Designing a small binder for a Chryseobacterium surface adhesin

Our target is a surface-adhesin E family protein from Chryseobacterium, possibly just one domain of it. The site spans several strands, their loops and a bit of helix, mixing greasy and charged side chains. The binder is a helical miniprotein of 91 residues, which faces the site with its first and fourth helices and its tail.

Target sequence: MKKPLLILILFPTSFFAQSEWKFVGADSEDARYYIKDTSKKSYSEDITFWVKIDDADKVVKTKKGRITKKGTSTKQFWKANCNEKTIEIISITKYSSTGKVLWSDSFPSLPKPVVPDSIGEAVFYEGCTYISN

Starting binder: VSEEKEALERALEYLEEFEEVADDEEIDLKELARKAYDELKAYASEFSELLEKLEKILSSEDPEEVKRKFRKFRGLVDYYYYKRKIFSAKQ

Here is the predicted structure of the unmutated complex.
Amino acid sequence: MKKPLLILILFPTSFFAQSEWKFVGADSEDARYYIKDTSKKSYSEDITFWVKIDDADKVVKTKKGRITKKGTSTKQFWKANCNEKTIEIISITKYSSTGKVLWSDSFPSLPKPVVPDSIGEAVFYEGCTYISN
Amino acid sequence: VSEEKEALERALEYLEEFEEVADDEEIDLKELARKAYDELKAYASEFSELLEKLEKILSSEDPEEVKRKFRKFRGLVDYYYYKRKIFSAKQ
């Protein structure tokens, strides 16, 4: 016997559709940006979402010569205001190329305006467009 | 503008040496911190917080305090680095 309440619980299927990392774009250094779990609480004007940034491999000089340093990844928790067009980076966790946590911290920062034609703008609109759908 | 981001990137490269030579006990964290300081000092108005933290590392005479501060500072530099990427227009 199925209840209408089970159907209402299934209406947040948009959360299930965002359960995977969605590619947003790359910056000029070929770092790749992904978004996940966009959410808005009814009592807040802000939305929140996770951003994964995968850095490209790079060649670095060391005391032992040139080596290829495998790209690291970060997962960042962002807060955005779609009306004011601001982003605040709440926390960052950095991972080695093998998935080990290198460090994790939270940053008390002020919201910053989205810059036109930035990768931050692309991620911002992806989050804000998802919520308004 | 782009020169400030490049200075931050060069400072990051010095700080990342710590992660690449974890088995090398001869790595001089204060020398890496000094090199990072030298890259950022020309942009003091932009990086005043980073420079202040670096000064505290450079003035410490306790090796364990230096290591602890260096690790914490490394995360703060990454935070500045990602802010520059996220809030900069593409060039």

Every structure and binding effect here, however plausible, is a computed prediction and not a measurement. Each candidate is made from the best design so far and compared with it.

1. We change the binder with leucine in place of Lys5 and glutamate in place of Ile86. Predicted binding suffers. Position 5 gives up a salt bridge to the target's Glu29. Position 86 keeps its backbone hydrogen bond to the target's Gly120 but leaves Trp78 for Ile87. A charge among such greasy neighbors may be costly, though either substitution could be responsible.

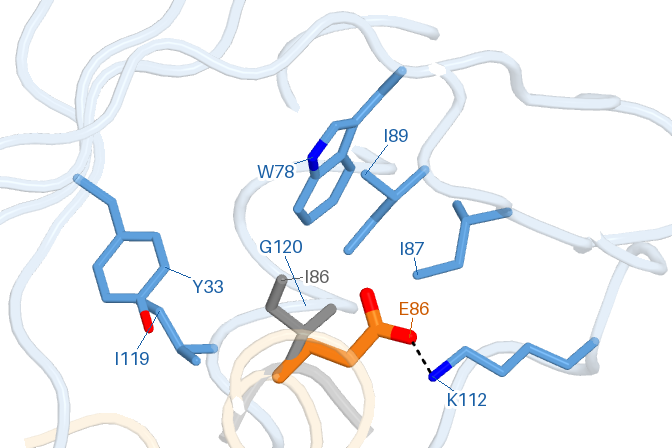
Glutamate replacing Ile86 near target Trp78 and Ile87, with the old side chain gray, the new orange and the target blue. Only one of the repeated predictions is pictured each time, with dashes for its possible hydrogen bonds; some don't hold up in repeat predictions, and the text doesn't count them.

2. According to the model, aspartate in place of Glu16 and methionine in place of Arg74 leave binding essentially unaffected. The shorter acid still pairs with the target's Lys58 and adds Lys69. Methionine removes a positive charge near the target's Lys94 but only grazes Trp103. We keep neither.

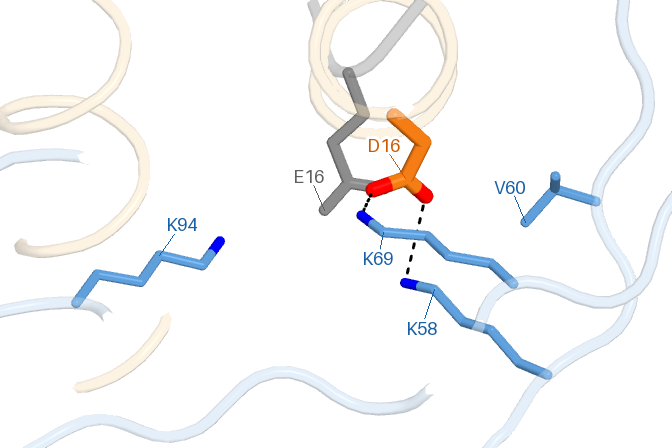
Aspartate replacing Glu16, with target Lys58 and Lys69.

3. Now consider aspartate in place of Glu9 and alanine in place of Ile86. The prediction is reduced binding. Position 9 moves clear of the target's like-charged Glu29, which ought to be harmless. Alanine keeps the backbone bond to the target's Gly120 but loses Trp78. Both replacements of Ile86 forfeit that contact, suggesting that a large hydrophobic side chain matters here.

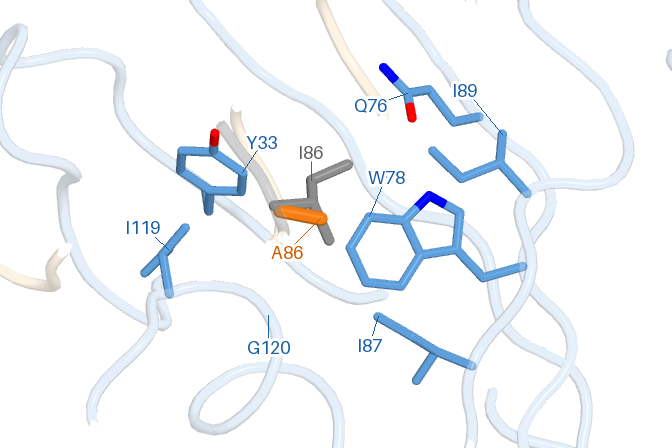
Alanine replacing Ile86, with target Trp78 and Gly120.

4. With proline in place of Arg74 and lysine in place of Tyr82, the computed verdict is worse binding. Tyrosine lay against the target's Ile53 and Thr74 and hydrogen-bonded to Asp55. Lysine forms a salt bridge with Asp55 but loses Thr74. The bridge may be poor compensation for a ring, and proline, which hardly reaches the target, could also strain the helix.

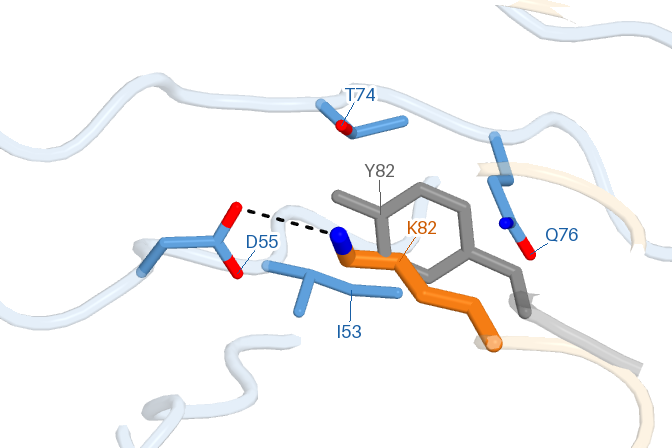
Lysine replacing Tyr82, with target Ile53, Asp55 and Thr74.

5. The binder receives threonine in place of Lys72 and valine in place of Ala89. No net effect on binding is expected. A salt bridge to the target's Asp105 disappears, so it seems dispensable. Valine, like alanine, only brushes the target's loop from Val115 to Ser118. We leave both behind.

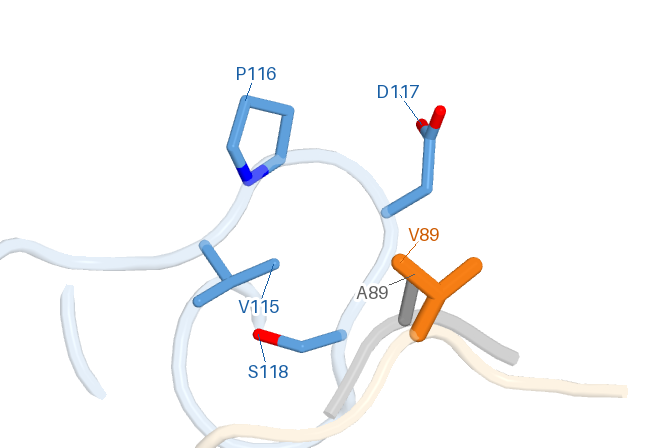
Valine replacing Ala89, with target Val115 to Ser118.

6. In the model, tyrosine in place of Gly75 and methionine in place of Tyr79 leave binding about where it was. The new ring rests on the target's Trp103 and Phe107, which glycine scarcely reached. Methionine retains the target's Phe107 but lets go of Ile89 and Ile92. Gain and loss may cancel, and neither substitution is kept.

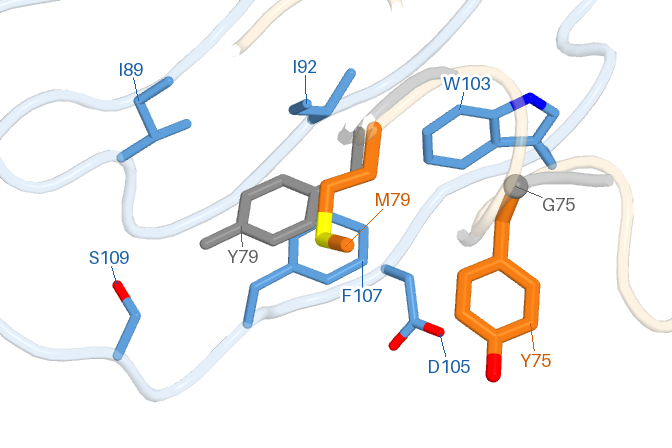
Tyrosine replacing Gly75 and methionine replacing Tyr79, with target Ile89, Ile92, Trp103 and Phe107.

7. Take threonine in place of Ser88 and leucine in place of Ala89. The predicted call is no real change. Both original residues only skimmed the target. Threonine finds no lasting partner, while leucine lies against the target's Asp27 and Glu29 and makes a backbone bond to Ile119. The binder's Lys90 loses its own backbone bond to the target's Asp117, so the tail may simply trade contacts. We keep neither.

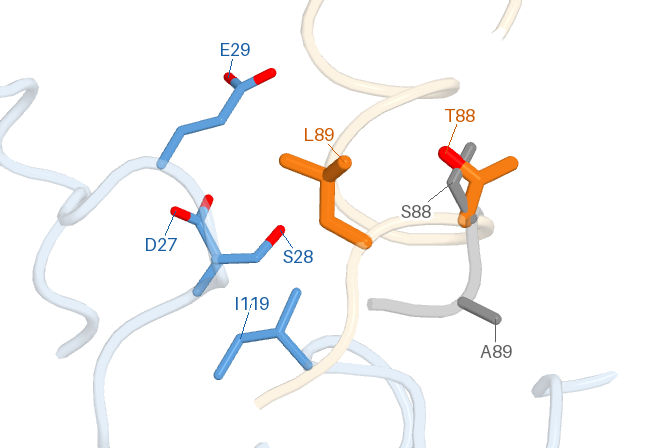
Threonine replacing Ser88 and leucine replacing Ala89, the old binder overlaid on the new pose, with target Asp27, Glu29 and Ile119.

8. For proline in place of Gly75 and glutamine in place of Lys85, the computed verdict is improved binding. Proline settles against the target's Trp103, where glycine offered almost nothing. Position 85 exchanges salt bridges with the target's Asp27 and Glu29 for a hydrogen bond to Asp55. Exposed salt bridges compete with water, so they may be worth less than a close fit. We cannot divide the credit, and both substitutions go forward in the new best design so far.

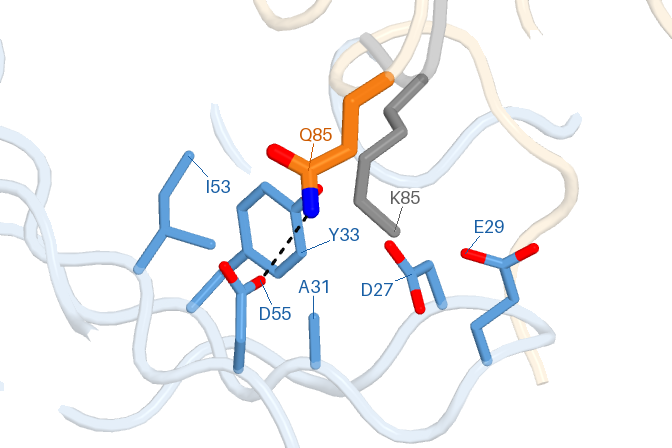
Glutamine replacing Lys85, with target Asp27, Glu29 and Asp55.

9. We introduce serine in place of Asp78 and asparagine in place of Gln91. What follows is a predicted gain in binding. Serine stays against the target's Trp103 but gives up a hydrogen bond to it and the salt bridge to Lys94, which now pairs with the binder's Glu16. Asparagine keeps hydrogen bonds to the target's Ala26 and Asp30, drops the one to Asp27 and adds contact with Ser28. The smaller side chains may let the surfaces settle together. Both are carried forward.

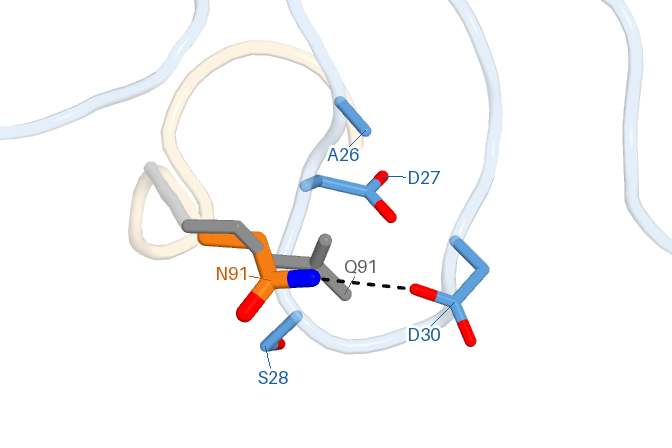
Asparagine replacing Gln91, with target Ala26, Asp27, Ser28 and Asp30.

10. According to the model, tryptophan in place of Gln85 and tryptophan in place of Asn91 decrease binding sharply. Position 85 loses its hydrogen bonds to the target's Tyr33 and Asp55 and finds nothing stable instead. Position 91 spreads over the target's Val24 to Ala26, Ile119 and Ala122, but without its former hydrogen bonds. Bulk appears a poor substitute for these polar links.

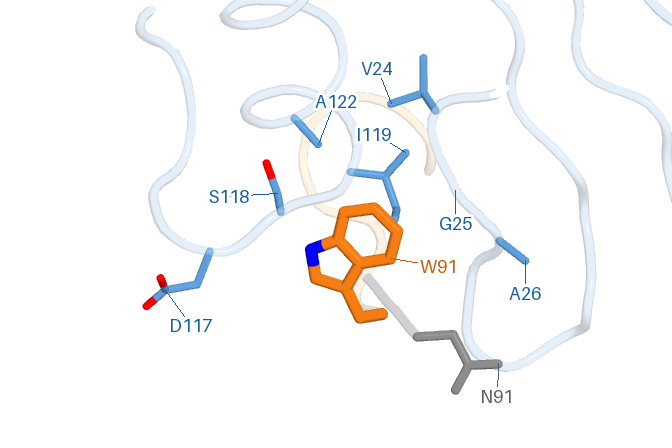
Tryptophan replacing Asn91, with target Val24 to Ala26, Ile119 and Ala122.

11. Look next at aspartate in place of Glu6 and alanine in place of Glu20. Predicted binding falls a long way. Position 6 was merely near the target's like-charged Glu29, and position 20 loses its contact with Leu102. Farther off, the binder's Phe87 slips from the target's Val114 and Val115. The local changes do not readily explain so large a drop.

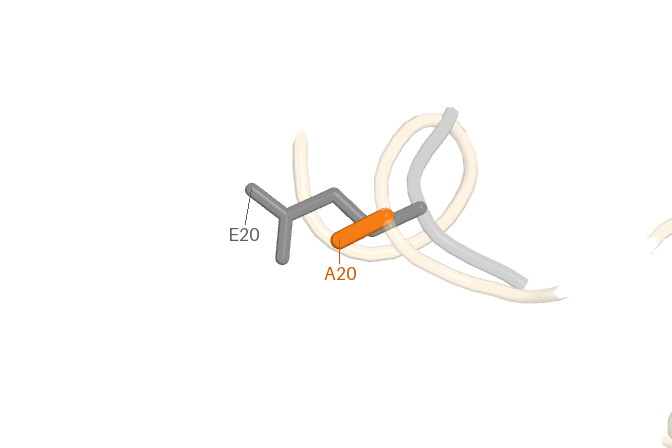
Alanine replacing Glu20, the old binder overlaid on the new pose, with no target residue near enough to draw.

12. With phenylalanine in place of Tyr82 and leucine in place of Phe87, the computed verdict is weaker binding. Without its hydroxyl, position 82 loses the hydrogen bond to the target's Lys94 and moves from Thr74, Ile92 and Trp103 toward Trp78 and Ile89. Phe87 had nestled among the target's Ile87, Lys112, Val114, Val115, Ser118 and Gly120, whereas leucine holds only Val115. It probably underfills that space.

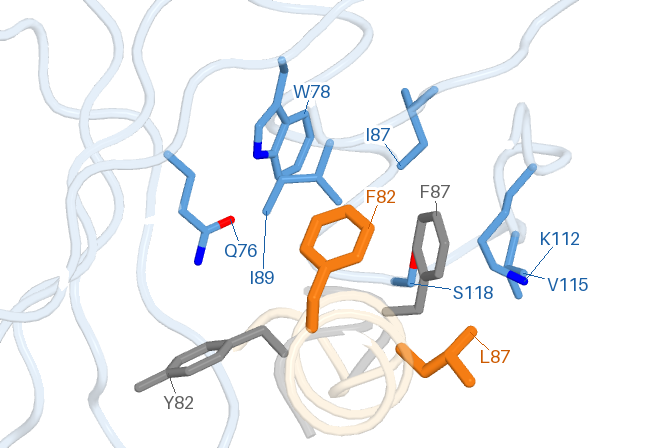
Phenylalanine replacing Tyr82 and leucine replacing Phe87, with target Trp78, Ile87, Ile89 and Val115.

13. We change the binder with asparagine in place of Glu13 and histidine in place of Arg74. Binding is predicted to weaken. Position 13 trades a salt bridge with the target's Lys69 for a hydrogen bond to Lys58. Histidine still touches the target's Trp103 but lacks the bridge that arginine now makes to Asp105. Either charge could matter, although methionine was tolerated at 74 in the starting design, where that bridge was absent.

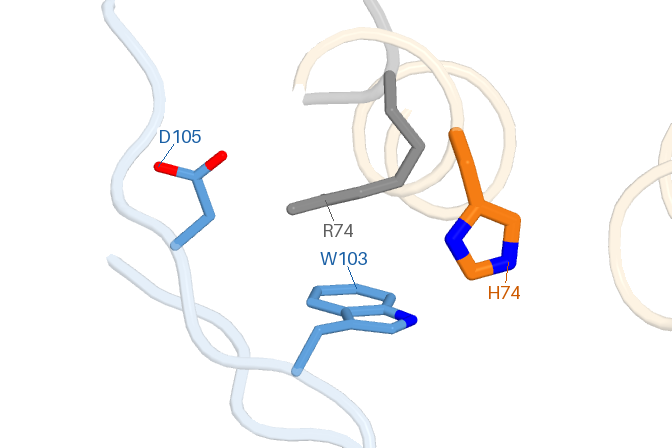
Histidine replacing Arg74, with target Trp103 and Asp105.

14. In the model, glycine in place of Glu19 and phenylalanine in place of Tyr82 decrease binding greatly. Glycine abandons the target's Trp103 and may loosen the first helix. Phenylalanine sits on the target's Ile53 and Thr74, again without Lys94, Ile92 or Trp103. This hints that the hydroxyl helps position the ring, though phenylalanine is never tested alone.

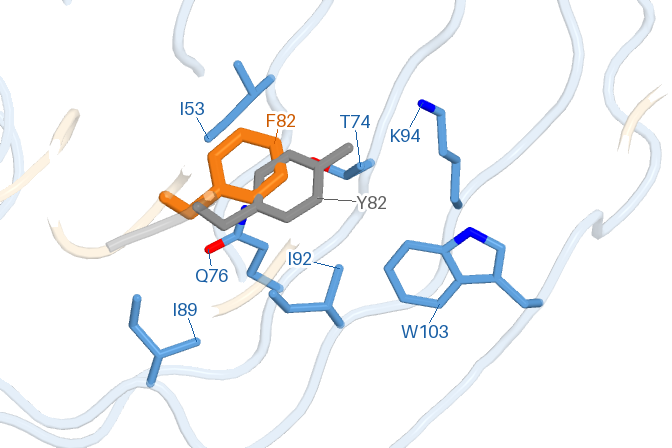
Phenylalanine replacing Tyr82, with target Ile53, Thr74, Ile92, Lys94 and Trp103.

15. Consider valine in place of Arg74 and threonine in place of Tyr82. The predicted call is reduced binding. Valine loses the bridge to the target's Asp105 and hardly reaches Trp103. Threonine hydrogen-bonds to the target's Gln76 but makes none of the ring's contacts. A hydroxyl without the ring's reach seems insufficient, and both of these branched residues are mediocre helix formers.

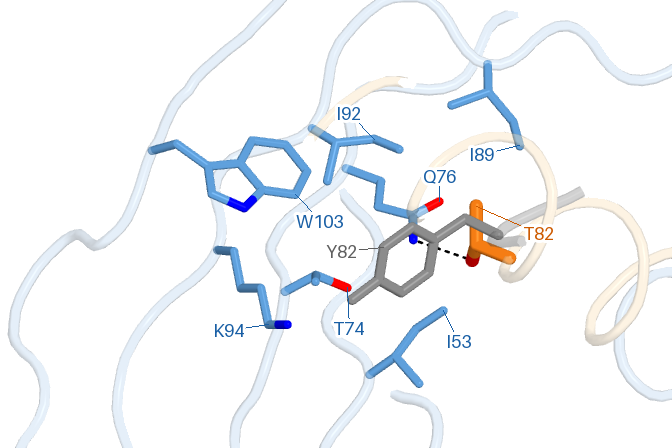
Threonine replacing Tyr82, with target Gln76, Ile92, Lys94 and Trp103.

16. For glycine in place of Glu6 and arginine in place of Phe87, the computed verdict is much worse binding. Glycine has no lasting partner. Arginine leaves phenylalanine's pocket for the target's Asp27 and Glu29, forming a salt bridge with Asp27, and the whole binder shifts. Losing a hydrophobic anchor is a plausible cause, but the earlier candidate altering Glu6 also fared badly.

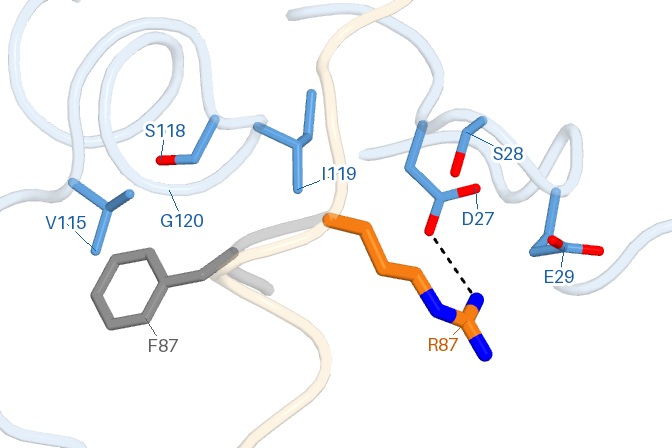
Arginine replacing Phe87, with target Asp27, Glu29 and Val115.

17. The binder receives phenylalanine in place of Glu16 and isoleucine in place of Glu19. A large loss of binding is predicted. Glu16 had bridged to the target's Lys94 and hydrogen-bonded to Trp103, while Glu19 lay against that same tryptophan. The hydrophobic replacements scarcely touch either. Since aspartate was tolerated at 16 earlier, the acidic group may be what counts.

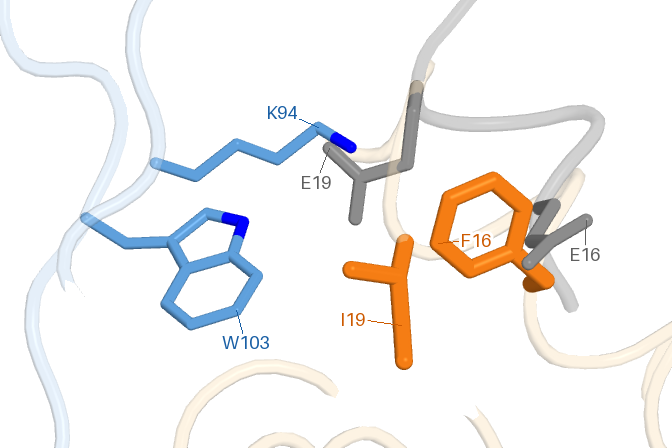
Phenylalanine replacing Glu16 and isoleucine replacing Glu19, the old binder overlaid on the new pose, with target Lys94 and Trp103.

18. According to the model, threonine in place of Ser88 and arginine in place of Lys90 leave binding much the same. Threonine adds contact with the target's Asp27 and Glu29, and arginine lies on Ile119 and Ala122 just as lysine did. The backbone bonds to the target's Ile119 and Asp117 survive, which may explain the tolerance. We keep neither.

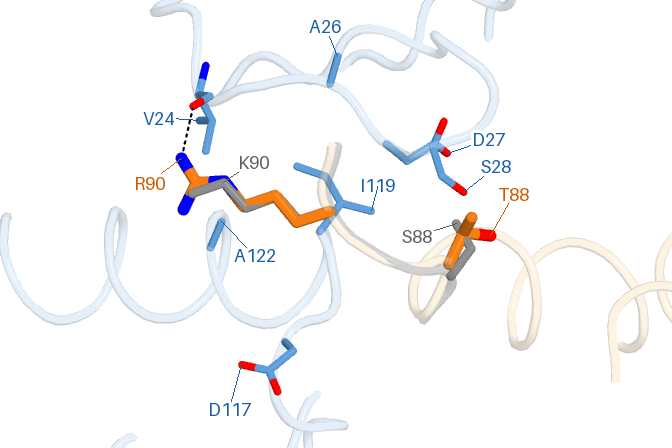
Threonine replacing Ser88 and arginine replacing Lys90, with target Asp27, Asp117, Ile119 and Ala122.

The best design overall is candidate 9, carrying Pro75, Ser78, Gln85 and Asn91. Its modelled interface is confident, and it is predicted to bind far better than the starting design.

Final binder: VSEEKEALERALEYLEEFEEVADDEEIDLKELARKAYDELKAYASEFSELLEKLEKILSSEDPEEVKRKFRKFRPLVSYYYYKRQIFSAKN

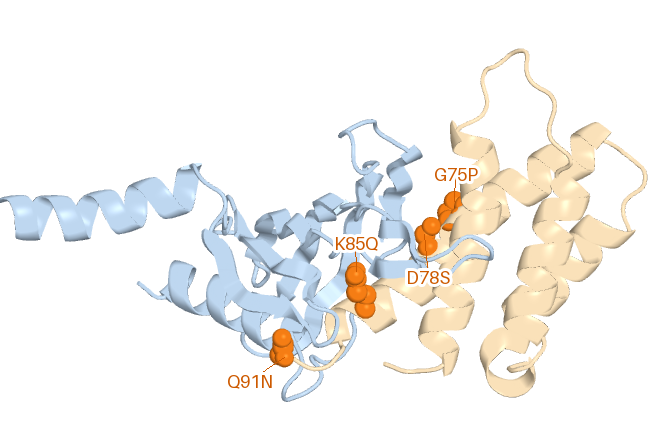
The final complex, with the target pale blue, the binder pale orange and side chains that differ from the start as orange spheres.

So what does this target want? Substitutions came in pairs, so each preference is an inference. The predictions favor a core on the binder's fourth helix: tyrosine at 82 reaching the target's Ile92, Lys94 and Trp103, isoleucine at 86 against Trp78, and phenylalanine at 87 beside Val114 and Val115. Near the target's Trp103, they favor compact Pro75 and Ser78, with Arg74 bridging to Asp105.

They also favor glutamates on the first helix, facing the target's lysines and the area around Leu102 and Trp103, and modest amides at binder positions 85 and 91 for hydrogen bonding. The tail holds on largely through its backbone and tolerates some variation at 88 to 90.

The predictions argue against shrinking or charging the core residues, putting tryptophans at 85 and 91, and stripping acids from the first helix. On this surface, a new salt bridge does not appear to repay the loss of a well-seated ring.